Student: What is the target?

Tutor: It is a DUF7079 domain-containing protein from Flavobacteriaceae. The site is a helical surface rich in aromatic and other hydrophobic side chains.

Student: The target sequence is: MTLNKTIERRKPIWNVISEFYLDTELQEADYDRISKTLMASGFDIEELKAMDLYEVFPVLKENLLSAAGVWNGFDENWLHEACEKVYLKRKNRFFRWKIMCYNRFLYWMRKDHWIEMENRIKMRDYNSNRCTNP

The starting binder, an antibody Fv, is: VH: EVQLVQSGAEVKKPGASVKVSCKASGYNITDFPYHWVRQAPGQGLEWIGGIYLATGYTIYRRKFQGRVTMTADTSTSTVYMELSSLRSEDTAVYYCARESYEFSLYWGQGTLVTVSS VL: DVQVTQSPSSLSASVGDRVTITCRSSQSIRESDGFSFFSWYLHKPGKAPQLLIYEVDNLESGVPDRFSGSGSGTDFTLTISSLQPEDFATYYCMQVYGATLTFGQGTKVEIK

Folding the sequences together gives this model.
């Protein structure tokens, strides 16, 4: 898969994960929409959490640390460019160490969002494993 | 080489507070997480909590929540731990420790805090 | 809360003996990137704890190669292949999982 196709596949995931970094309280309809996008991505939950940690969190952790929050969403072009830059360095060991240190002290701010995703993905997997009428 | 130098031994009465310092030589204390660990007489090592100045947050073990405060002074490269409402059970050697790049610990020499009537 | 159980609590051994100390975590401590942050420390009275092994099986610089670590998932082992007089100490394992650090209860090694 070419780098361009790899980045394009990740952009919708970056968009919905970025919503965990808004000061706006997410509602059930938001979680339903986000989870549908994540499930359609073809990535499993551990891969999606790694994309958050190493591709989105490095870009948006400063919003978690700042008193000036973002309420209406992040500029899509800016987000994509920033996440792409971070994606290109995501395997560097010192980058990963630094990001893991930050995340251990900041994950509590988005932990509940990931609990919501895990529950919805598990429930959908359970339902899709049962015989249902089309 | 990491060197962590802690303040000297303290004797306190029950109900008092103690503040232990840990000076980090050769490093900016913002660059690494720092932890406090204690050992009571005849007991094992017990993690109290940690601070990572890059985030501005602290994390405390639930047992100590409400009695412990961890702070730092970047101008002196010093990390502090303050434990309040002291009891005899808080008699221990208190260690500061800095994380490594491998999430292991480099330790200070320890500070004996004795709580007695 | 993740618990760590260390065994044995104490042992007596002769110089030259092989010593094995184990720690068991109540759940897997594997991080999302596949690493397990598990370390071993030697502690003598009146001294700071000394790092021996980091990331399960990596020997710290300056530590004799008679020390080795192994394990995965929930079960971790420190081995001293040939005990020396200076190895009289209490040994602790430590795990890092999420935001918390957890120590084993310690193993006091006494030289006969």
């Amino acid at each position: 898969m070419t780098l361009n196709k790899t980045i394009e596949r990740r952009k919708p995931i970056w968009n919905v994960i970025s919503e965990f970094y808004l000061d706006t309280e997410l509602q059930e309809a938001d979680y339903d929409r986000i989870s549908k996008t994540l499930m359609a991505s073809g990535f499993d939950i551990e891969e999606l959490k790694a994309m958050d940690l190493y591709e989105v969190f490095p870009v948006l952790k400063e919003n978690l640390l700042s008193a000036a929050g973002v309420w209406n969403g992040f500029d899509e072009n800016w987000l994509h460019e920033a996440c792409e830059k971070v994606y290109l360095k995501r395997k560097n060991r010192f980058f990963r160490w630094k990001i893991m240190c930050y995340n251990r002290f900041l994950y509590w701010m988005r932990k509940d969002h990931w609990i919501e995703m895990e529950n919805r993905i598990k429930m959908r997997d359970y339902n899709s494993n049962r015989c249902t009428n089309p | 080489e990491v060197q962590l130098v802690q303040s000297g031994a303290e004797v306190k009465k029950p109900g008092a507070s103690v503040k232990v310092s840990c000076k980090a030589s050769g490093y900016n204390i913002t660059d690494f997480p720092y932890h406090w660990v204690r050992q009571a007489p005849g007991q094992g090592l017990e993690w109290i909590g940690g601070i990572y100045l890059a985030t501005g947050y602290t994390i405390y073990r639930r047992k100590f929540q409400g009695r412990v405060t961890m702070t730092a002074d970047t101008s002196t490269s010093t990390v502090y731990m303050e434990l309040s409402s002291l009891r005899s059970e808080d008699t221990a050697v208190y260690y500061c420790a800095r994380e490594s790049y491998e999430f292991s610990l480099y330790w200070g020499q320890g500070t004996l805090v004795t709580v007695s009537s | 809360d993740v618990q760590v159980t260390q065994s044995p609590s104490s042992l007596s051994a002769s110089v030259g003996d092989r010593v094995t100390i184990t720690c068991r975590s109540s759940q897997s401590i594997r991080e999302s990137d596949g690493f397990s942050f598990f370390s071993w420390y030697l502690h003598k009275p009146g001294k700071a704890p000394q790092l021996l092994i980091y990331e399960v099986d990596n020997l710290e610089s300056g530590v004799p190669d008679r020390f080795s670590g192994s394990g995965s998932g929930t079960d971790f082992t420190l081995t001293i292949s040939s005990l020396q007089p200076e190895d009289f100490a209490t040994y602790y394992c430590m795990q890092v999982y999420g935001a918390t650090l957890t120590f084993g209860q310690g193993t006091k090694v006494e030289i006969k």

Where do they meet?

Tutor: With each chain numbered sequentially, the heavy-chain loops cover target W97, M100, C101, Y102, F105 and L106, and heavy-chain E99 forms a salt bridge with target R104. Every structure and binding effect here is computed, not measured.

Student: The first step is heavy-chain A54D+Y57F, in CDR-H2. A54 rests against target Y102, and Y57 against target L106 and W108. Does the pair hurt binding?

Tutor: Yes, it is predicted to. D54 adds a hydrogen bond to target Y102, and F57 keeps its partners while reaching target L65. Stripping water from the aspartate may cost more than its bond repays, but either substitution could be responsible. The starting design remains the template, meaning the best so far.

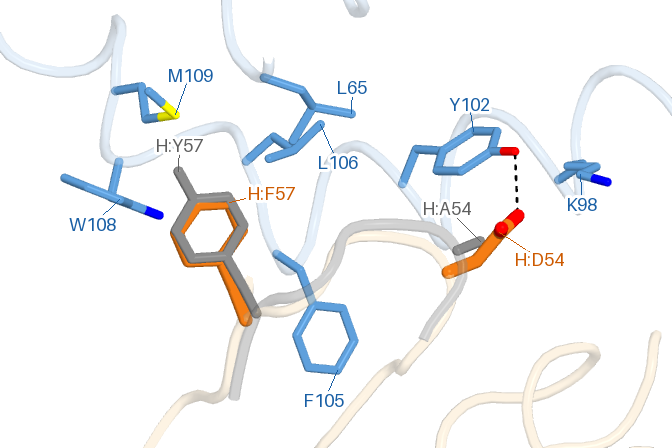
Heavy-chain A54D+Y57F, with old side chains gray, new ones orange and target residues blue, including L65, Y102, L106 and W108. These views use one predicted model apiece and draw its polar contacts as dashes; some don't hold up in repeat predictions, and the text doesn't count them.

Student: Next is heavy-chain Y52F + light-chain L101P. Y52, in CDR-H2, contacts target C101, Y102 and F105, while L101, in CDR-L3, grazes target R104. Would this disrupt binding?

Tutor: No, modelled binding looks about the same, so the template stays. F52 keeps the same partners, suggesting the hydroxyl is dispensable. P101 makes no lasting contact, and light-chain D33 loses its hydrogen bond to target Y54.

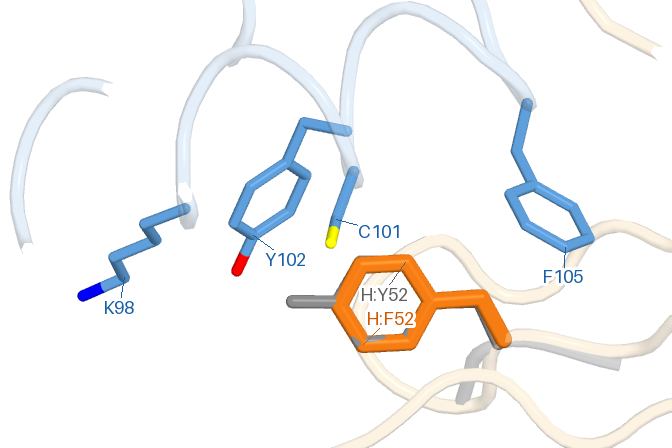
Heavy-chain Y52F beside target C101, Y102 and F105.

Student: In the first CDRs, heavy-chain P33 lies against target C101 and F105, and light-chain F37 against target M100. Does heavy-chain P33E + light-chain F37Y reduce the binder's hold?

Tutor: Yes, the predicted hold is greatly reduced. No reliable pose emerges, so there are no contacts to read. A charge facing hydrophobic residues is a plausible cause, though it is not isolated.

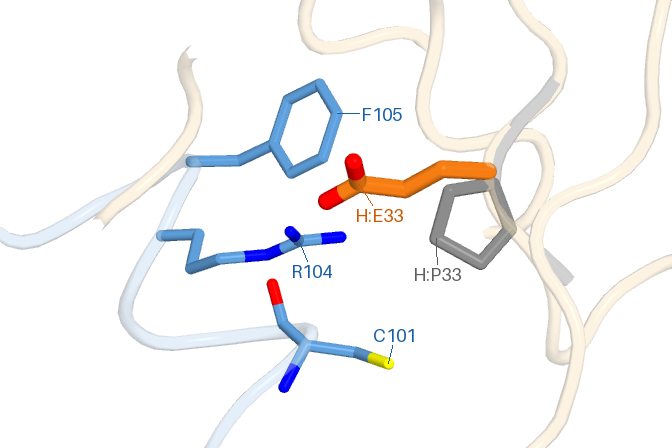
Heavy-chain P33E, overlaid on the template's pose, near target C101, R104 and F105.

Student: Heavy-chain E102, in CDR-H3, only brushes target R93. Does E102D help or hurt?

Tutor: It helps in the prediction and enters the template. The shorter D102 has no stable target contact, but light-chain A99 gains a backbone-to-backbone hydrogen bond with target R104 and contact with target F105. Heavy-chain S100 loses its backbone hydrogen bond to target W97, and light-chain D33 its links to target Y54 and R96. The benefit seems indirect, perhaps from the loops resettling.

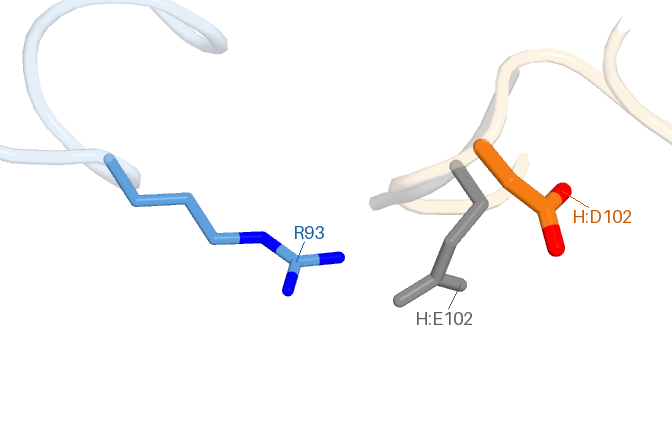
Heavy-chain E102D with target R93.

Student: So light-chain A99, in CDR-L3, now meets target R104 and F105, while heavy-chain Y52 still covers target C101, Y102 and F105. Does heavy-chain Y52F + light-chain A99P hurt binding?

Tutor: No, computed binding improves, and both carry forward. F52 keeps its contacts. P99 cannot donate a backbone hydrogen bond but nestles against target R104 and F105. Light-chain F35 also reaches target R104, and heavy-chain S100 regains its bond. Proline may steady the loop, though it is not tested alone.

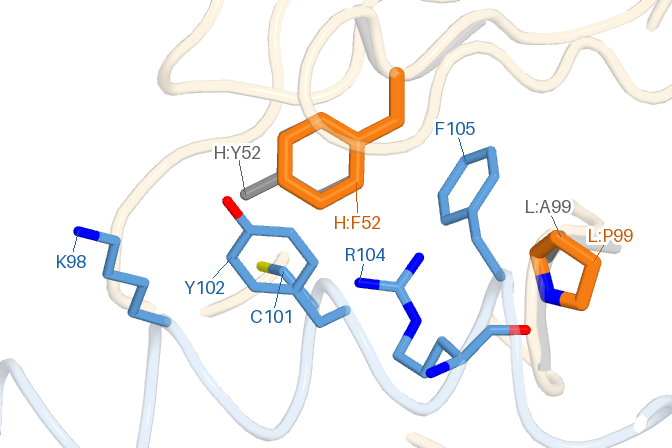
Heavy-chain Y52F + light-chain A99P among target C101, Y102, R104 and F105.

Student: Neighbouring light-chain G98 makes a backbone hydrogen bond to target R104. Would G98Q disrupt binding?

Tutor: Yes, predicted binding weakens. Glutamine bonds to the backbone of target N103 and R104 and touches target Y107. However, light-chain F35 leaves target R104 and Y107, and light-chain P99 leaves target F105. A side chain here apparently displaces useful neighbours.

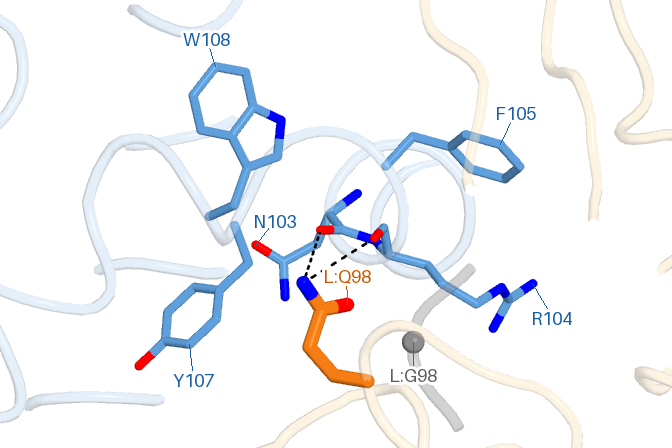
Light-chain G98Q beside target N103, R104 and Y107.

Student: Heavy-chain F103, in CDR-H3, sits on target W97 and M100, and light-chain D33, in CDR-L1, skims target L53. Does heavy-chain F103L + light-chain D33R loosen the hold?

Tutor: Yes, the modelled hold is far weaker, with no trustworthy pose. The lost ring could matter, as could a positive charge near target R96, but the two cannot be separated.

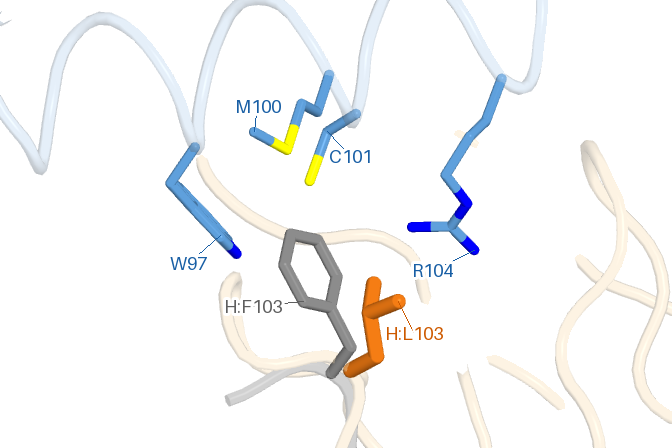
Heavy-chain F103L, overlaid on the template's pose, near target W97, M100 and R104.

Student: Heavy-chain Y101, in CDR-H3, contacts target F94 and W97, and light-chain G98 still bonds to target R104. Does heavy-chain Y101N + light-chain G98M help or hurt?

Tutor: It is predicted to hurt. N101 keeps both partners but offers less surface. M98 lies against target N103, R104 and Y107 without the backbone bond, and light-chain F35 again loses target R104 and Y107. Either substitution may contribute.

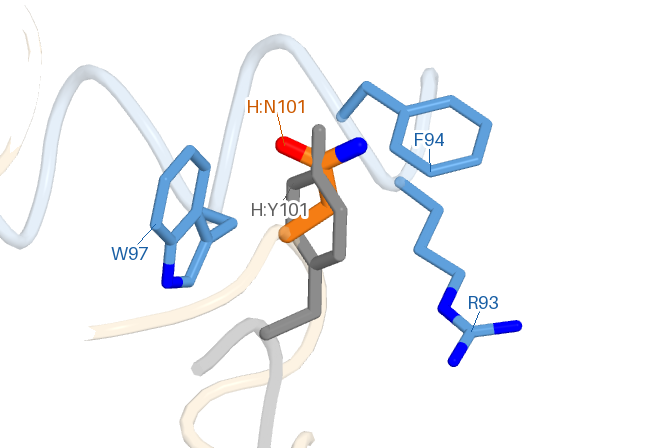
Heavy-chain Y101N beside target F94 and W97.

Student: Does light-chain G98E, replacing that same glycine bonded to target R104, hurt binding?

Tutor: Yes, expected binding falls. Glutamate hydrogen-bonds to target N103 and touches target R104, but the pose shifts, and light-chain F35 and P99 both lose that arginine. With amide, hydrophobic and acidic replacements all displacing F35, bulk seems the likelier problem than charge.

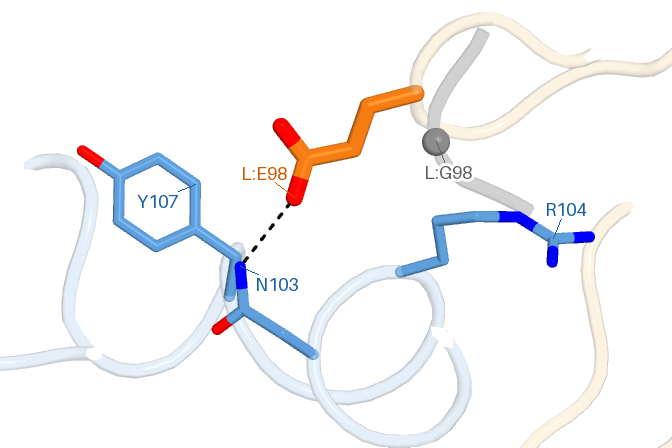
Light-chain G98E with target N103, R104 and Y107.

Student: Heavy-chain T55, in CDR-H2, touches target Y102 and L106. Would T55Y disrupt binding?

Tutor: Yes, severely, by the prediction. Tyrosine keeps both partners, but heavy-chain A54 loses target Y102, heavy-chain I59 loses target F105, and light-chain P99 loses target R104. The large ring probably props the surfaces apart.

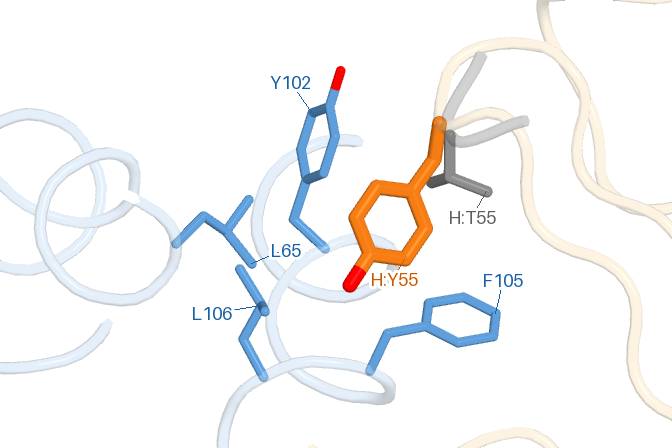
Heavy-chain T55Y, with the template overlaid on the new pose, near target L65, Y102, F105 and L106.

Student: Heavy-chain Y101 still meets target F94 and W97, and light-chain P99 meets target R104 and F105. Does heavy-chain Y101G + light-chain P99S reduce the hold?

Tutor: Yes, the computed hold is reduced. G101 scarcely reaches target W97, S99 only grazes target R104, and light-chain G98 loses its backbone bond. A new hydrogen bond from heavy-chain E99 to target W97 apparently cannot offset the lost packing.

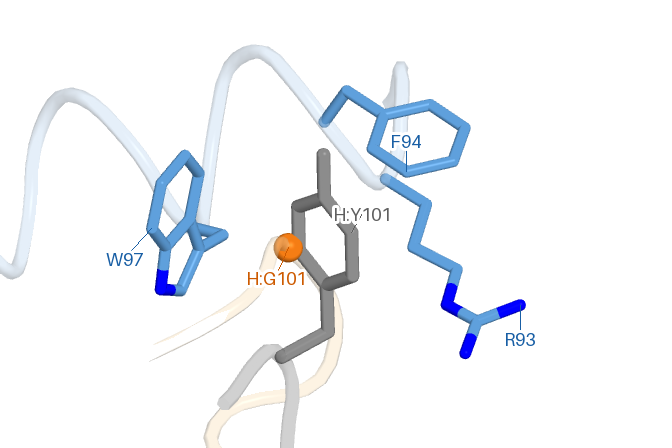
Heavy-chain Y101G beside target F94 and W97.

Student: Heavy-chain A54 rests on target Y102, while light-chain I29, in CDR-L1, has no consistent target contact. Does heavy-chain A54G + light-chain I29L help or hurt?

Tutor: It helps predicted binding, and both join the template. G54 only brushes target L65 and Y102, and L29 stays off the interface, so the contacts do not explain the gain.

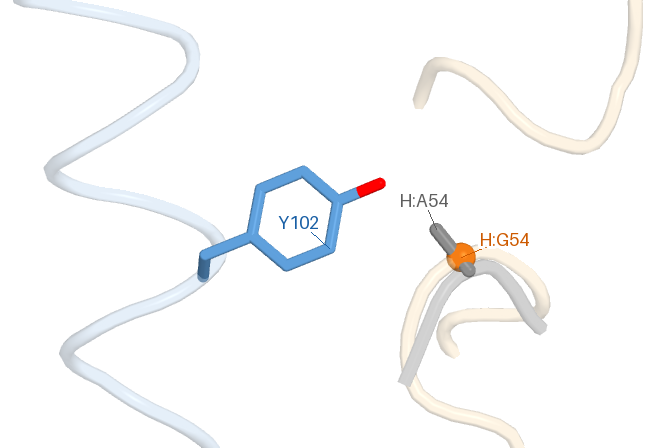
Heavy-chain A54G with target Y102.

Student: Heavy-chain F52 covers target C101, Y102 and F105, and heavy-chain T55 now touches target Y102, F105 and L106. Does F52Y+T55V hurt binding?

Tutor: Yes, predicted binding drops sharply, leaving no dependable pose. Earlier templates accommodate Y52, so the cause may be the valine, the combination or the altered loop around them.

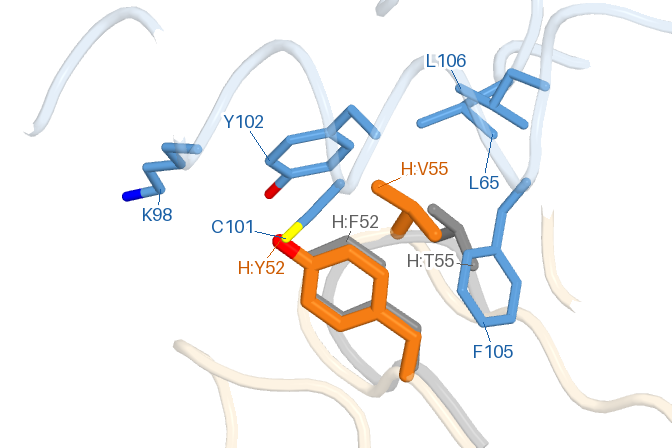
Heavy-chain F52Y+T55V, overlaid on the template's pose, near target C101, Y102, F105 and L106.

Student: Heavy-chain T55 has those same partners, and light-chain V96, in CDR-L3, just reaches target R104. Would heavy-chain T55V + light-chain V96L disrupt binding?

Tutor: Yes, modelled binding is weaker. V55 keeps threonine's partners and L96 settles against target R104, but heavy-chain Y57 moves from target L106 and W108 to F105. Valine is about threonine's size, so the hydroxyl may help arrange the loop, though V96L could also be responsible.

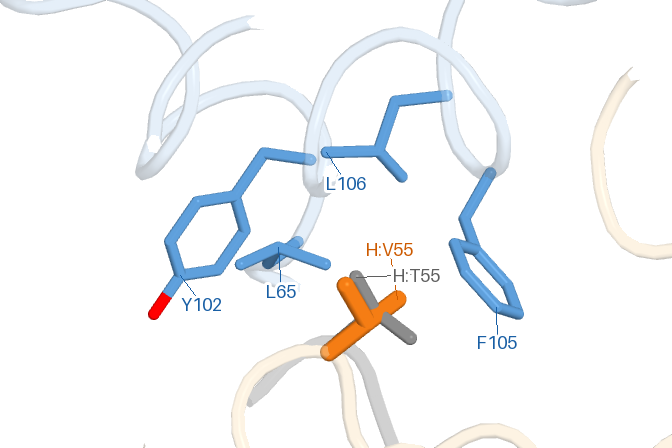
Heavy-chain T55V beside target Y102, F105 and L106.

Student: Heavy-chain P33 contacts target C101 and F105, and heavy-chain Y57 contacts target L106 and W108. Does P33I+Y57M weaken the hold?

Tutor: Yes, the expected hold weakens. I33 keeps proline's partners, while M57 touches target F105 and L106 but misses W108. Heavy-chain T55 also loses target F105 and L106. Giving up either the aromatic ring or proline's rigidity might explain it.

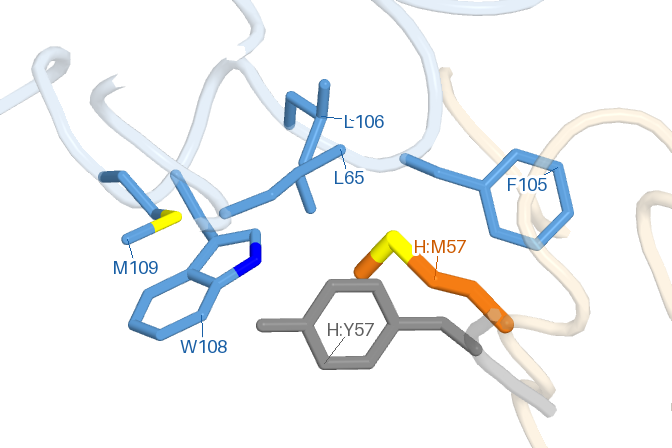
Heavy-chain Y57M near target F105, L106 and W108.

Student: Heavy-chain F52 lies against target C101, Y102 and F105. Does F52L help or hurt?

Tutor: It hurts predicted binding greatly. Leucine loses target C101, and heavy-chain T55 slips off target F105 and L106, although heavy-chain Y57 gains a hydrogen bond to target W108. This spot seems to need a broad, flat ring, since hydrophobicity alone falls short.

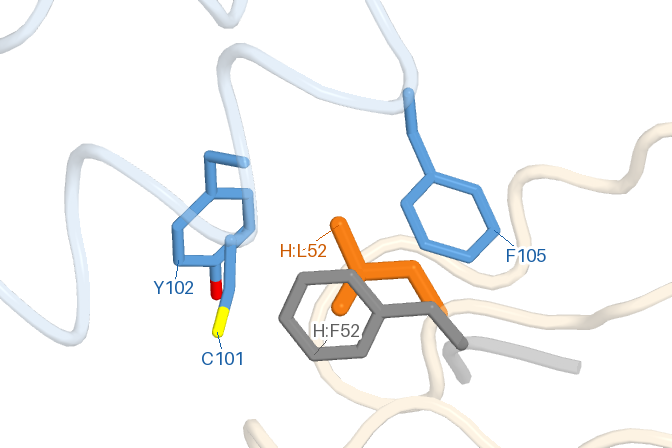
Heavy-chain F52L with target C101, Y102 and F105.

Student: With heavy-chain P33 on target C101 and F105, and heavy-chain T55 on target Y102, F105 and L106, does P33I+T55V hurt binding?

Tutor: Yes, computed binding declines. Both new residues keep those partners, yet heavy-chain Y57 again leaves target L106 and W108. The same movement accompanies heavy-chain T55V + light-chain V96L, which points toward the valine without proving it.

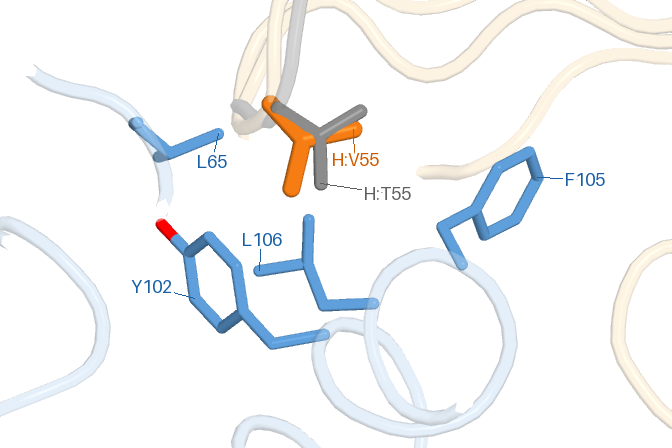
Heavy-chain T55V among target L65, Y102, F105 and L106.

Student: Which design is best overall?

Tutor: The template carrying heavy-chain Y52F+A54G+E102D and light-chain I29L+A99P. It is predicted to bind far better than the start, with moderate confidence in its interface.

Its sequence is: VH: EVQLVQSGAEVKKPGASVKVSCKASGYNITDFPYHWVRQAPGQGLEWIGGIFLGTGYTIYRRKFQGRVTMTADTSTSTVYMELSSLRSEDTAVYYCARESYDFSLYWGQGTLVTVSS VL: DVQVTQSPSSLSASVGDRVTITCRSSQSLRESDGFSFFSWYLHKPGKAPQLLIYEVDNLESGVPDRFSGSGSGTDFTLTISSLQPEDFATYYCMQVYGPTLTFGQGTKVEIK

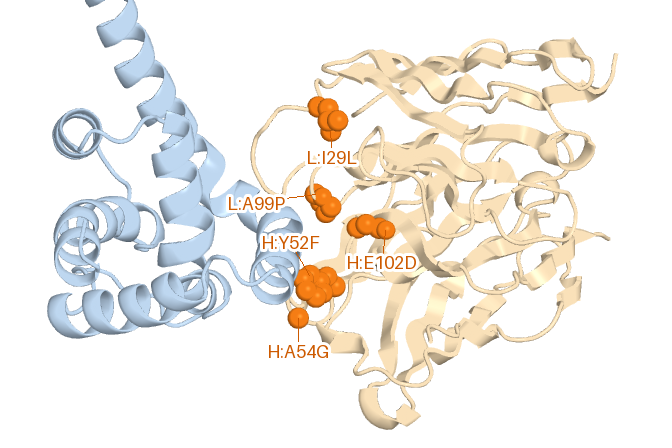
The whole final complex, with the target pale blue, the binder pale orange and side chains that differ from the start as orange spheres.

Student: What does this target want from a binder?

Tutor: The predictions favor aromatic rings on its hydrophobic surface. Heavy-chain F52 covers target C101, Y102 and F105, heavy-chain Y57 covers target L106 and W108, and heavy-chain F32, Y101 and F103 gather around target W97. The evidence for a ring is clearest at heavy-chain position 52. Between the rings, they favor compact residues such as heavy-chain P33, G54 and T55.

Around target R104, they favor a salt bridge from heavy-chain E99, a backbone hydrogen bond from light-chain G98, and packing from light-chain F35 and P99. Heavy-chain D31 and light-chain D33 pair with target K98 and R96 respectively, and the shorter acid is preferred at heavy-chain position 102.

They argue against adding a long side chain at light-chain position 98, bulk at heavy-chain position 55 or leucine at heavy-chain position 52. Paired substitutions also caution, less firmly, against valine at heavy-chain position 55 and new charges facing the hydrophobic patch. Here a new contact is often no predicted gain when it displaces the neighbours' packing.